Nanobody variants against an HxlR-type helix-turn-helix protein

The target, an HTH hxlR-type domain-containing protein from Actinomycetota, presents a mostly helical site where acidic side chains lie among nonpolar ones. A binder must cover the nonpolar surface while compensating any charged group that it takes out of water. All structures and binding effects described here are computed, not measured.

Target sequence: MRSATGDEPSQAILAAIDLLGQRWMLRVIWELEPGPLGFLDIRRRMGNCSSSMLSDRLQQLQSAALIRKNGQRGAYELTTEGALLAESLQPLWDWSENRTSSGDGNGRIPWRPDR

Starting nanobody: EVQLVESGGGVVQPGGSLRLSCAASGFDVSRRNLYWYRQAAGIERELIASITGDGTTNYVDSVKGRFTISRDNSENTMYLQMNSLRAEDTGLYYCARQFAGLTVETVSVDDPLYYWGQGTLVTVSS

Computed backbone of the complex, before any changes:
């Protein structure tokens, strides 16, 4: 009686997909892994992306309690929950590195197909 | 998985030197802050040195000028060069990494948000 009830992800999974699937969201988390950064430093590391888009991504991460800002001129940094999320992503980064750097001709799909 | 493996401990006379290694896997040492802690018998673990992802180092007063923390990113390994060793330096030495984005100032050593090695024993005795 359970096979018909599992055709959608849970609401928690959908919320994670909706948040983290936005352009540059995972990139912001990645840039904060070594430690705190100010707004302009993050923007520069992300190739001088749109300030309004970056501000929106940072506001969403703050609203989700995944990052915080220390003071008005302070840096953004991961919260405890943000750090837990970032640690959960490490296997994804490892898999991604393995996939592209294994270029021994085993038929792996490149990340940048238009290249 | 994150792993930290210390080596290089041993028995040395006062005034001697040792070089400790902390081999890391499951993350890039250049993207995390790393720490050396030591624990003497019956005493809580003590932070002695740190190195940030960007290479900034810090030391507690009792080891300044005697100990040098460093790392080799190509070997994914952190080091602690210990010179002018004293009897009070005897203890179990741990390398540690906090979870991403955190620092010693953010959480205490008793927080479960650390990765620890197994420790390597340093004994300074005549």
């Amino acid at each position: 009686m359970r096979s018909a009830t599992g055709d959608e992800p849970s609401q928690a999974i959908l919320a994670a997909i909706d948040l983290l699937g936005q352009r540059w969201m995972l990139r912001v988390i990645w840039e904060l892994e070594p430690g705190p950064l100010g707004f302009l430093d993050i923007r520069r590391r992300m190739g001088n992306c749109s300030s309004s888009m970056l501000s929106d991504r940072l506001q969403q991460l703050q609203s989700a309690a995944l990052i915080r800002k220390n003071g008005q001129r302070g840096a953004y940094e991961l919260t405890t929950e943000g750090a837990l999320l970032a640690e959960s992503l490490q296997p994804l980064w490892d898999w991604s590195e393995n996939r592209t750097s294994s270029g021994d001709g085993n038929g792996r799909i490149p990340w940048r197909p238009d290249r | 998985e994150v792993q930290l493996v210390e080596s290089g401990g041993g028995v040395v006379q006062p005034g001697g030197s040792l070089r400790l290694s902390c081999a890391a896997s499951g993350f890039d040492v250049s993207r995390r802050n790393l720490y050396w802690y030591r624990q003497a018998a019956g005493i809580e673990r003590e932070l002695i040195a740190s190195i940030t992802g960007d290479g900034t180092t810090n030391y507690v007063d009792s080891v300044k000028g005697r100990f040098t923390i460093s790392r080799d990113n190509s070997e994914n390994t952190m080091y602690l060069q210990m010179n002018s060793l004293r009897a009070e330096d005897t203890g179990l030495y741990y390398c540690a990494r906090q979870f991403a984005g955190l620092t010693v100032e953010t959480v205490s050593v008793d927080d479960p948000l650390y990765y620890w090695g197994q420790g390597t024993l340093v004994t300074v005795s005549s």

Residues are numbered sequentially along each chain, not by an antibody scheme. Mutations are always in the binder, and each candidate is made from and compared with the template, the best design so far.

The first candidate carries G53A in CDR2, where the glycine has no lasting contact with the target. Computed binding goes up, and this becomes the template. The new methyl group rests against target P34, probably adding nonpolar contact at little steric cost. Elsewhere, binder Y115 settles against target E87, while binder R32 loses its salt bridge to that glutamate.

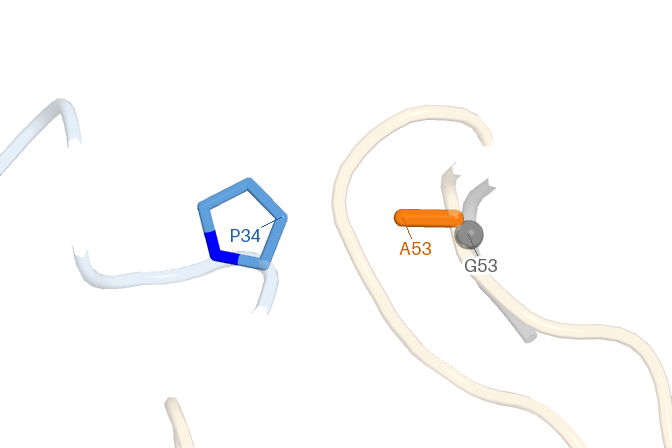
G53A beside target P34, with the old side chain in gray, the new one in orange and target residues in blue. In every panel, a dashed line is a polar contact in that particular model; the description keeps to bonds found in a majority of the models.

F27Y adds a hydroxyl to a CDR1 phenylalanine that only grazes target Q90. The candidate underperforms in silico and is set aside. Y27 lies against Q90 and hydrogen bonds to it, but binder R32 loses its own hydrogen bond to Q90 while regaining target E87, and binder Y115 loses its contacts with E87. The new bond seems not to repay this rearrangement.

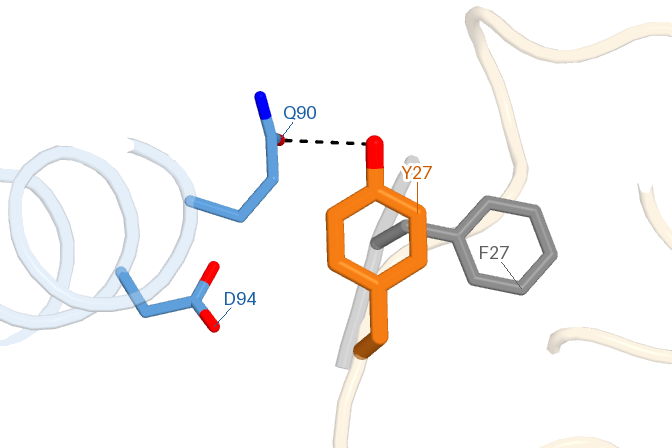
F27Y with target Q90 and D94.

R31K+G101Q alters CDR1 and CDR3 together. R31 forms a salt bridge with target E33, hydrogen bonds to the backbone of target W30 and lies against W30 and P34, while G101 makes a backbone-to-backbone hydrogen bond with E33. Predicted affinity is much lower, and the template stays. No reliable bound structure emerges. Lysine may fail to reproduce the arginine's contacts, or glutamine may crowd a close backbone approach, but the effects cannot be separated.

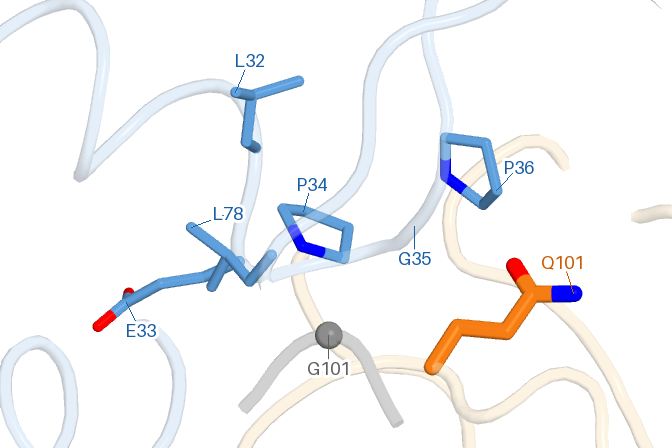
G101Q with target L32 through P36 and L78.

In Q98H+L102F, both in CDR3, the original glutamine brushes target E87 and the leucine sits on target A83. The pair is computed to be unfavorable and is dropped. H98 has no persistent contact, and F102 only skims target R68, E77 and L78. Binder A100 also loses its contact with target E33 and its backbone hydrogen bond to E87, suggesting that one or both mutations displace the loop.

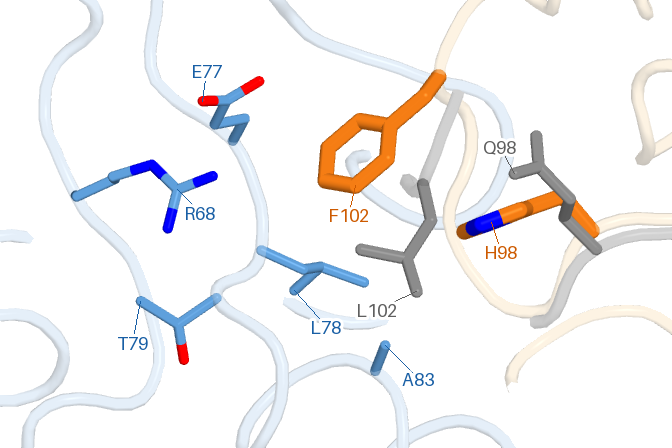
Q98H+L102F with target R68, E77, L78, T79 and A83.

G26E+F27Y changes neighboring CDR1 residues that lightly touch target Q90, with G26 also near target D94. Computed binding goes down, so neither is kept. E26 remains in marginal contact with D94, and Y27 leans on Q90. Binder R32 regains its salt bridge to target E87 but no longer lies against E33, binder A53 leaves target P34, and binder Y115 loses its hydrogen bond to E87. Repulsion from D94 could contribute, although F27Y is already unfavorable alone.

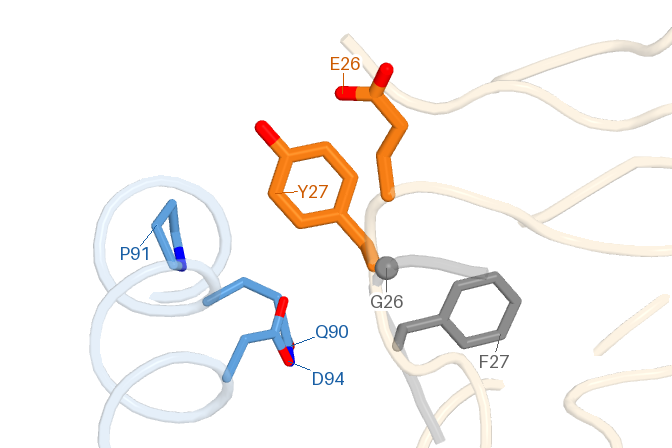
G26E+F27Y with target Q90, P91 and D94.

A100V+G101A enlarges two small CDR3 residues. A100 touches target E33 and hydrogen bonds through its backbone to target E87, and G101 bonds to the backbone of E33. This candidate underperforms by a wide margin in silico and is discarded. Both backbone interactions disappear as V100 moves onto target L78 and A83 and A101 onto target P34. Among other shifts, binder L102 loses A83 and binder R32 loses target Q90. The added bulk probably forces the loop out of its close fit, and the new nonpolar contacts do not compensate.

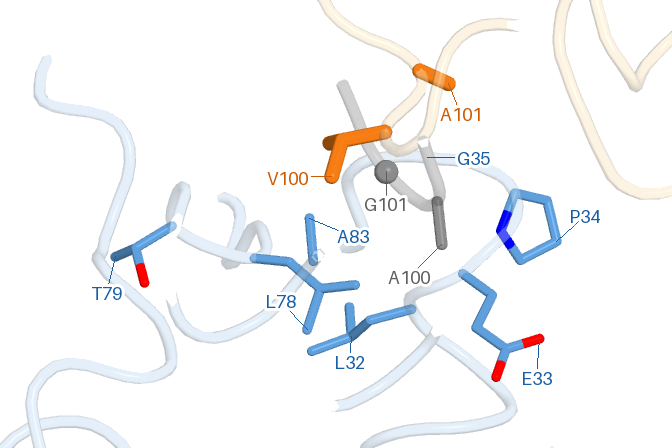
A100V+G101A with target residues including E33, P34, L78 and A83.

F99M replaces a CDR3 ring that rests on target L84 and E87. The mutation is predicted to be harmless but brings no gain, so the template retains F99. Methionine covers the same residues and also reaches target A83. A flexible nonpolar chain apparently serves about as well here as an aromatic ring.

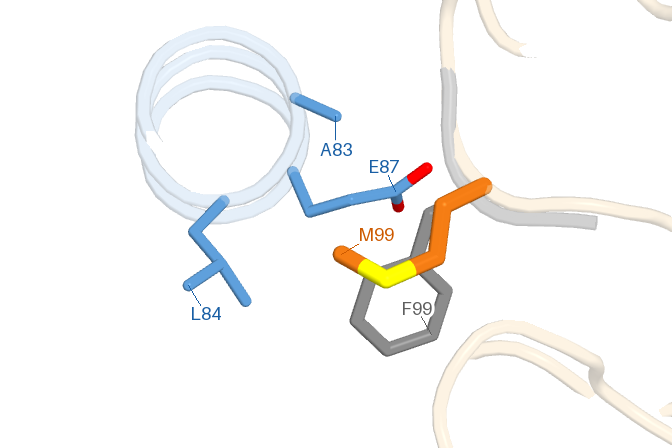
F99M with target A83, L84 and E87.

A100R puts a long, positive side chain in place of the alanine that contacts target E33 and E87. Computed binding falls sharply, and the alanine stays. The complex cannot be modelled with confidence. Although the nearby acids might seem to invite arginine, the position probably lacks room for it, a reading consistent with A100V+G101A.

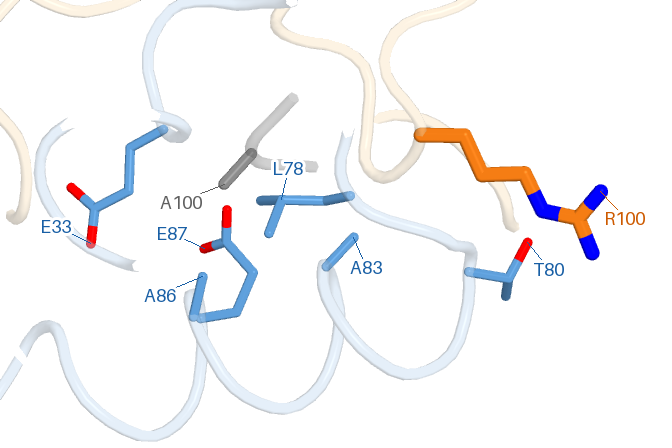
A100R laid onto the template's pose, with target E33, L78, T80, A83, A86 and E87.

R31F exchanges the CDR1 arginine that engages target W30, E33 and P34 for an aromatic residue. It is predicted to be very harmful and is not adopted. The binder has no dependable placement on the target. A ring could in principle lie against tryptophan and proline, but it supplies neither the salt bridge nor the side-chain hydrogen bond, which likely explains the loss.

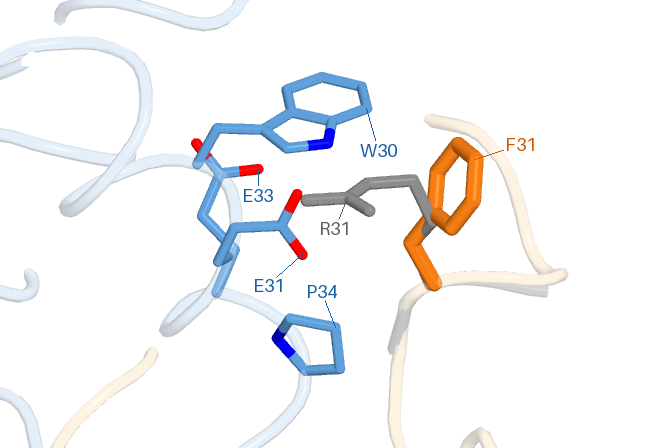
R31F superimposed on the template's pose, with target W30, E31, E33 and P34.

With R31I, a branched aliphatic residue takes the same place beside target W30, E33 and P34. Predicted affinity is far lower, and the template is unchanged. The bound arrangement is again uncertain. Taken with phenylalanine, isoleucine suggests that nonpolar surface alone cannot replace the arginine's polar interactions.

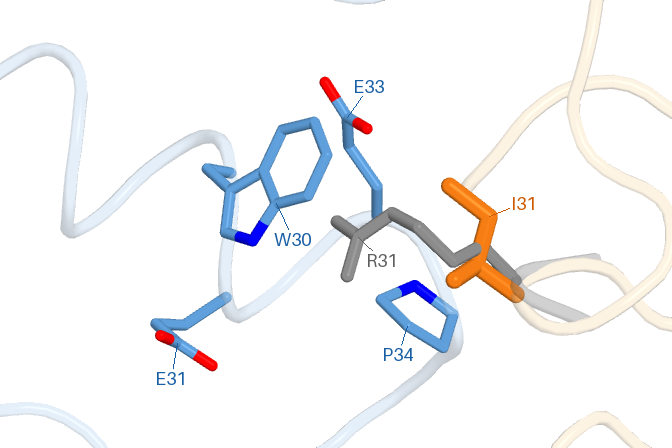
R31I laid onto the template's pose, with target W30, E31, E33 and P34.

R32K conserves the charge of a CDR1 arginine that lies along target E33, forms a salt bridge with it and hydrogen bonds to target Q90. The mutation is computed to be unfavorable and is left out. K32 keeps only the salt bridge. Arginine's broad guanidinium group can engage several partners at once, which the compact amine of lysine apparently cannot do here.

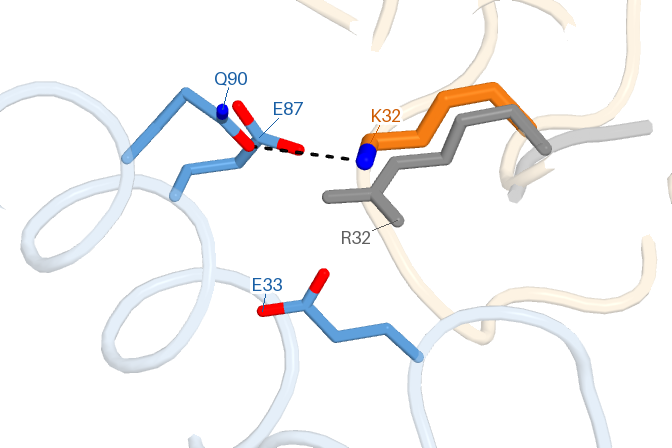
R32K with target E33, E87 and Q90.

R31K+N33Y changes the arginine bound to target W30, E33 and P34, along with a CDR1 asparagine at the fringe of P34. Computed binding goes down steeply, and the pair is rejected. No trustworthy structure is available for reading contacts. The tyrosine's bulk may interfere, but the recurrence of R31K in a strongly unfavorable candidate casts suspicion on the lysine.

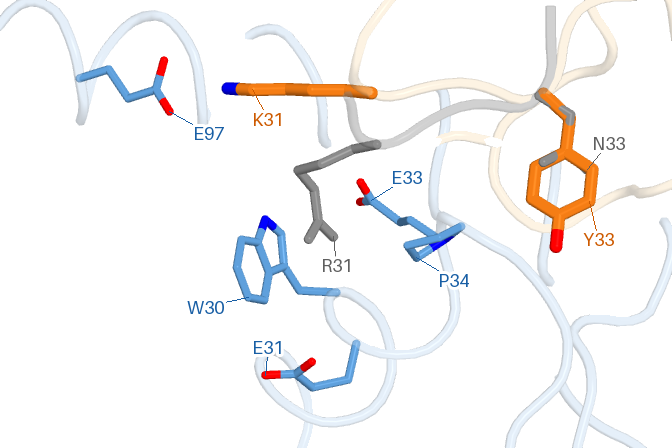
R31K+N33Y with target W30, E31, E33, P34 and E97.

R31N places a short, neutral, polar residue where arginine reaches target W30, E33 and P34. The candidate greatly underperforms in silico, so R31 remains. Its binding geometry is unresolved. Asparagine can donate hydrogen bonds, but it has no charge to pair with E33 and is probably too short to reach the W30 backbone.

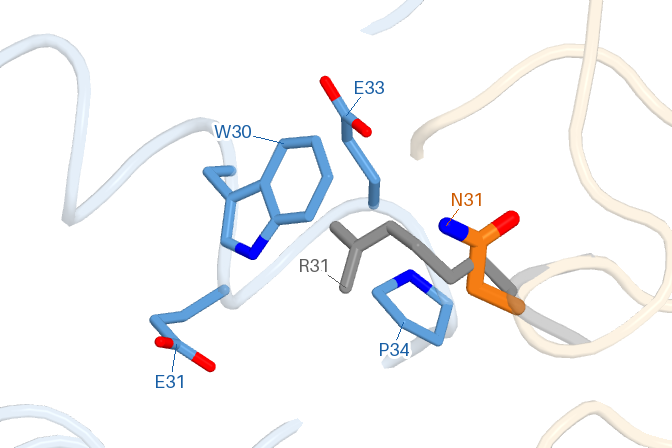
R31N overlaid on the template's pose, with target W30, E31, E33 and P34.

T57I+P112G combines a CDR2 and a CDR3 position, neither in regular contact with the target. The candidate outperforms the template in silico and replaces it. Neither new residue engages the target, so the contacts do not explain the gain. A change in loop shape or flexibility is possible, and neither mutation can be credited separately.

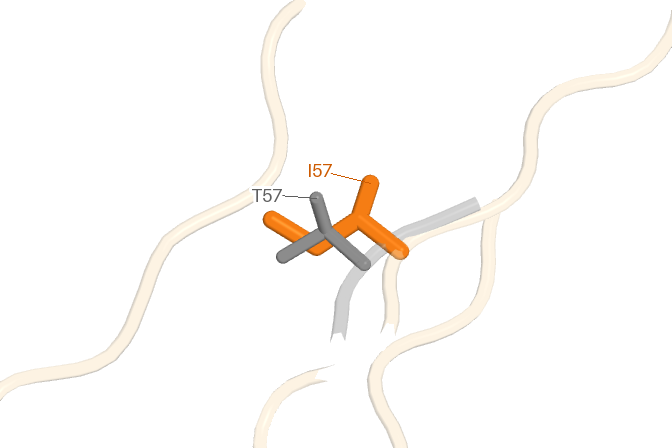
T57I, with no target residue close enough to be drawn.

Q98T shortens the CDR3 glutamine that lightly touches target E87. Predicted affinity is higher, and T98 joins the template. The threonine has no stable target contact, so any benefit is presumably indirect. Its small, branched side chain may help position binder R97 and F99, which both contact E87. The histidine tried here earlier came with L102F and gives no clean comparison.

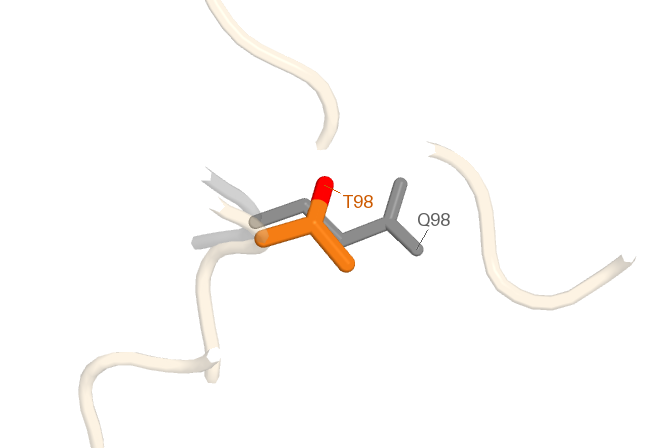
Q98T, with no target residue near enough to show.

L113Q introduces an amide in place of a CDR3 leucine that rests on target T80 in the current template. The change is predicted to be harmful, and leucine is retained. Q113 still lies against T80, so no lost contact accounts for the result. Partly burying a polar group without a new hydrogen bond may be the cost.

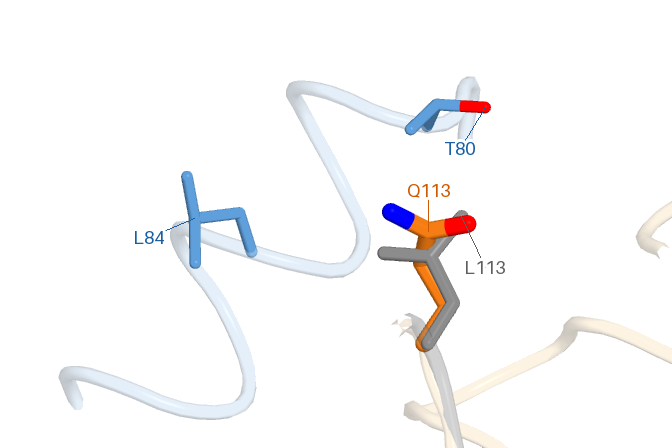
L113Q with target T80 and L84.

R32Y+R97H replaces two arginines. In this template, R32 forms salt bridges with target E33 and E87 and a hydrogen bond with Q90, while R97 in CDR3 pairs with E87. The combination is computed to be strongly unfavorable and is not carried forward. It yields no credible bound structure. Removing positive charge opposite the glutamates is the likely cause, though each mutation's share is unknown.

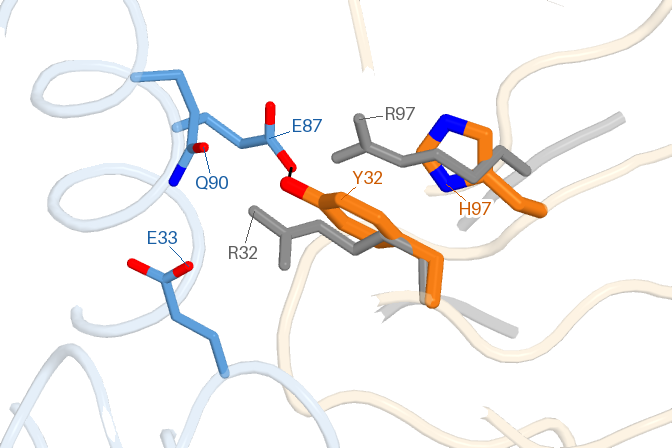
R32Y+R97H with target E33, E87 and Q90.

R31K+R97K substitutes lysine for the arginine at target W30, E33 and P34 and for the CDR3 arginine paired with target E87. Computed binding drops far below that of the template, which stands. The binder cannot be placed reliably, even though its charge is preserved. Arginine's reach and hydrogen-bonding geometry therefore seem to matter at one or both positions. Since every candidate with R31K does very poorly in silico, this says little about R97K alone.

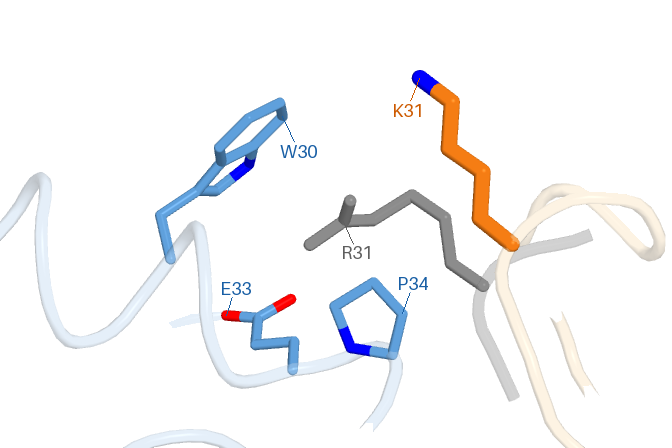
R31K with target W30, E33 and P34.

The best design overall carries G53A+T57I+Q98T+P112G. Its predicted affinity is far higher than that of the start, and its interface is modelled with confidence.

Final sequence: EVQLVESGGGVVQPGGSLRLSCAASGFDVSRRNLYWYRQAAGIERELIASITADGTINYVDSVKGRFTISRDNSENTMYLQMNSLRAEDTGLYYCARTFAGLTVETVSVDDGLYYWGQGTLVTVSS

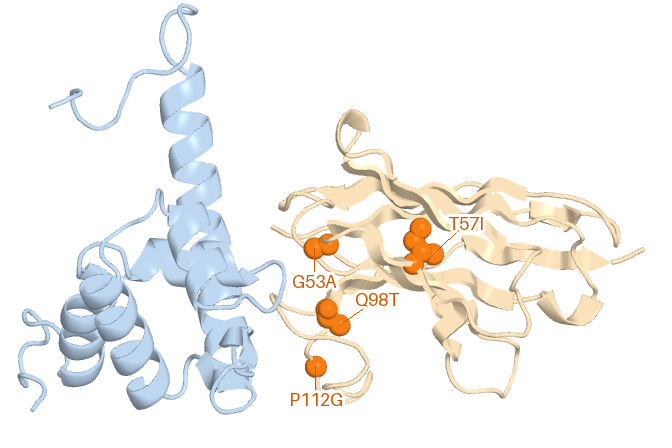
The whole final complex, with the target in pale blue, the binder in pale orange and side chains that differ from the start as orange spheres.

The predictions favor a binder that meets target E33 and E87 with arginines. Binder R31 has the strongest support: it combines a salt bridge to E33 with a hydrogen bond to the target W30 backbone, and aromatic, aliphatic and short polar replacements all sharply lower computed binding. At binder position 32, arginine is preferred to lysine and links target E33, E87 and Q90. Binder R97 and Y115 also engage E87, although neither is tested alone.

In CDR3, the predictions favor small residues at binder positions 100 and 101, where the backbone hydrogen bonds to the target. Around this polar center they favor nonpolar binder side chains: alanine at 53 against target P34, phenylalanine or methionine at 99 against target L84, leucine at 113 against target T80 and, less certainly, leucine at 102 against target A83. Binder T98 and the I57 and G112 pair are predicted to help without steady contact. The changes to avoid, by these predictions, are replacing the interface arginines, adding bulk at the A100 and G101 pair, putting glutamine at 113, and gaining a peripheral hydrogen bond, as F27Y does, at the expense of the existing network.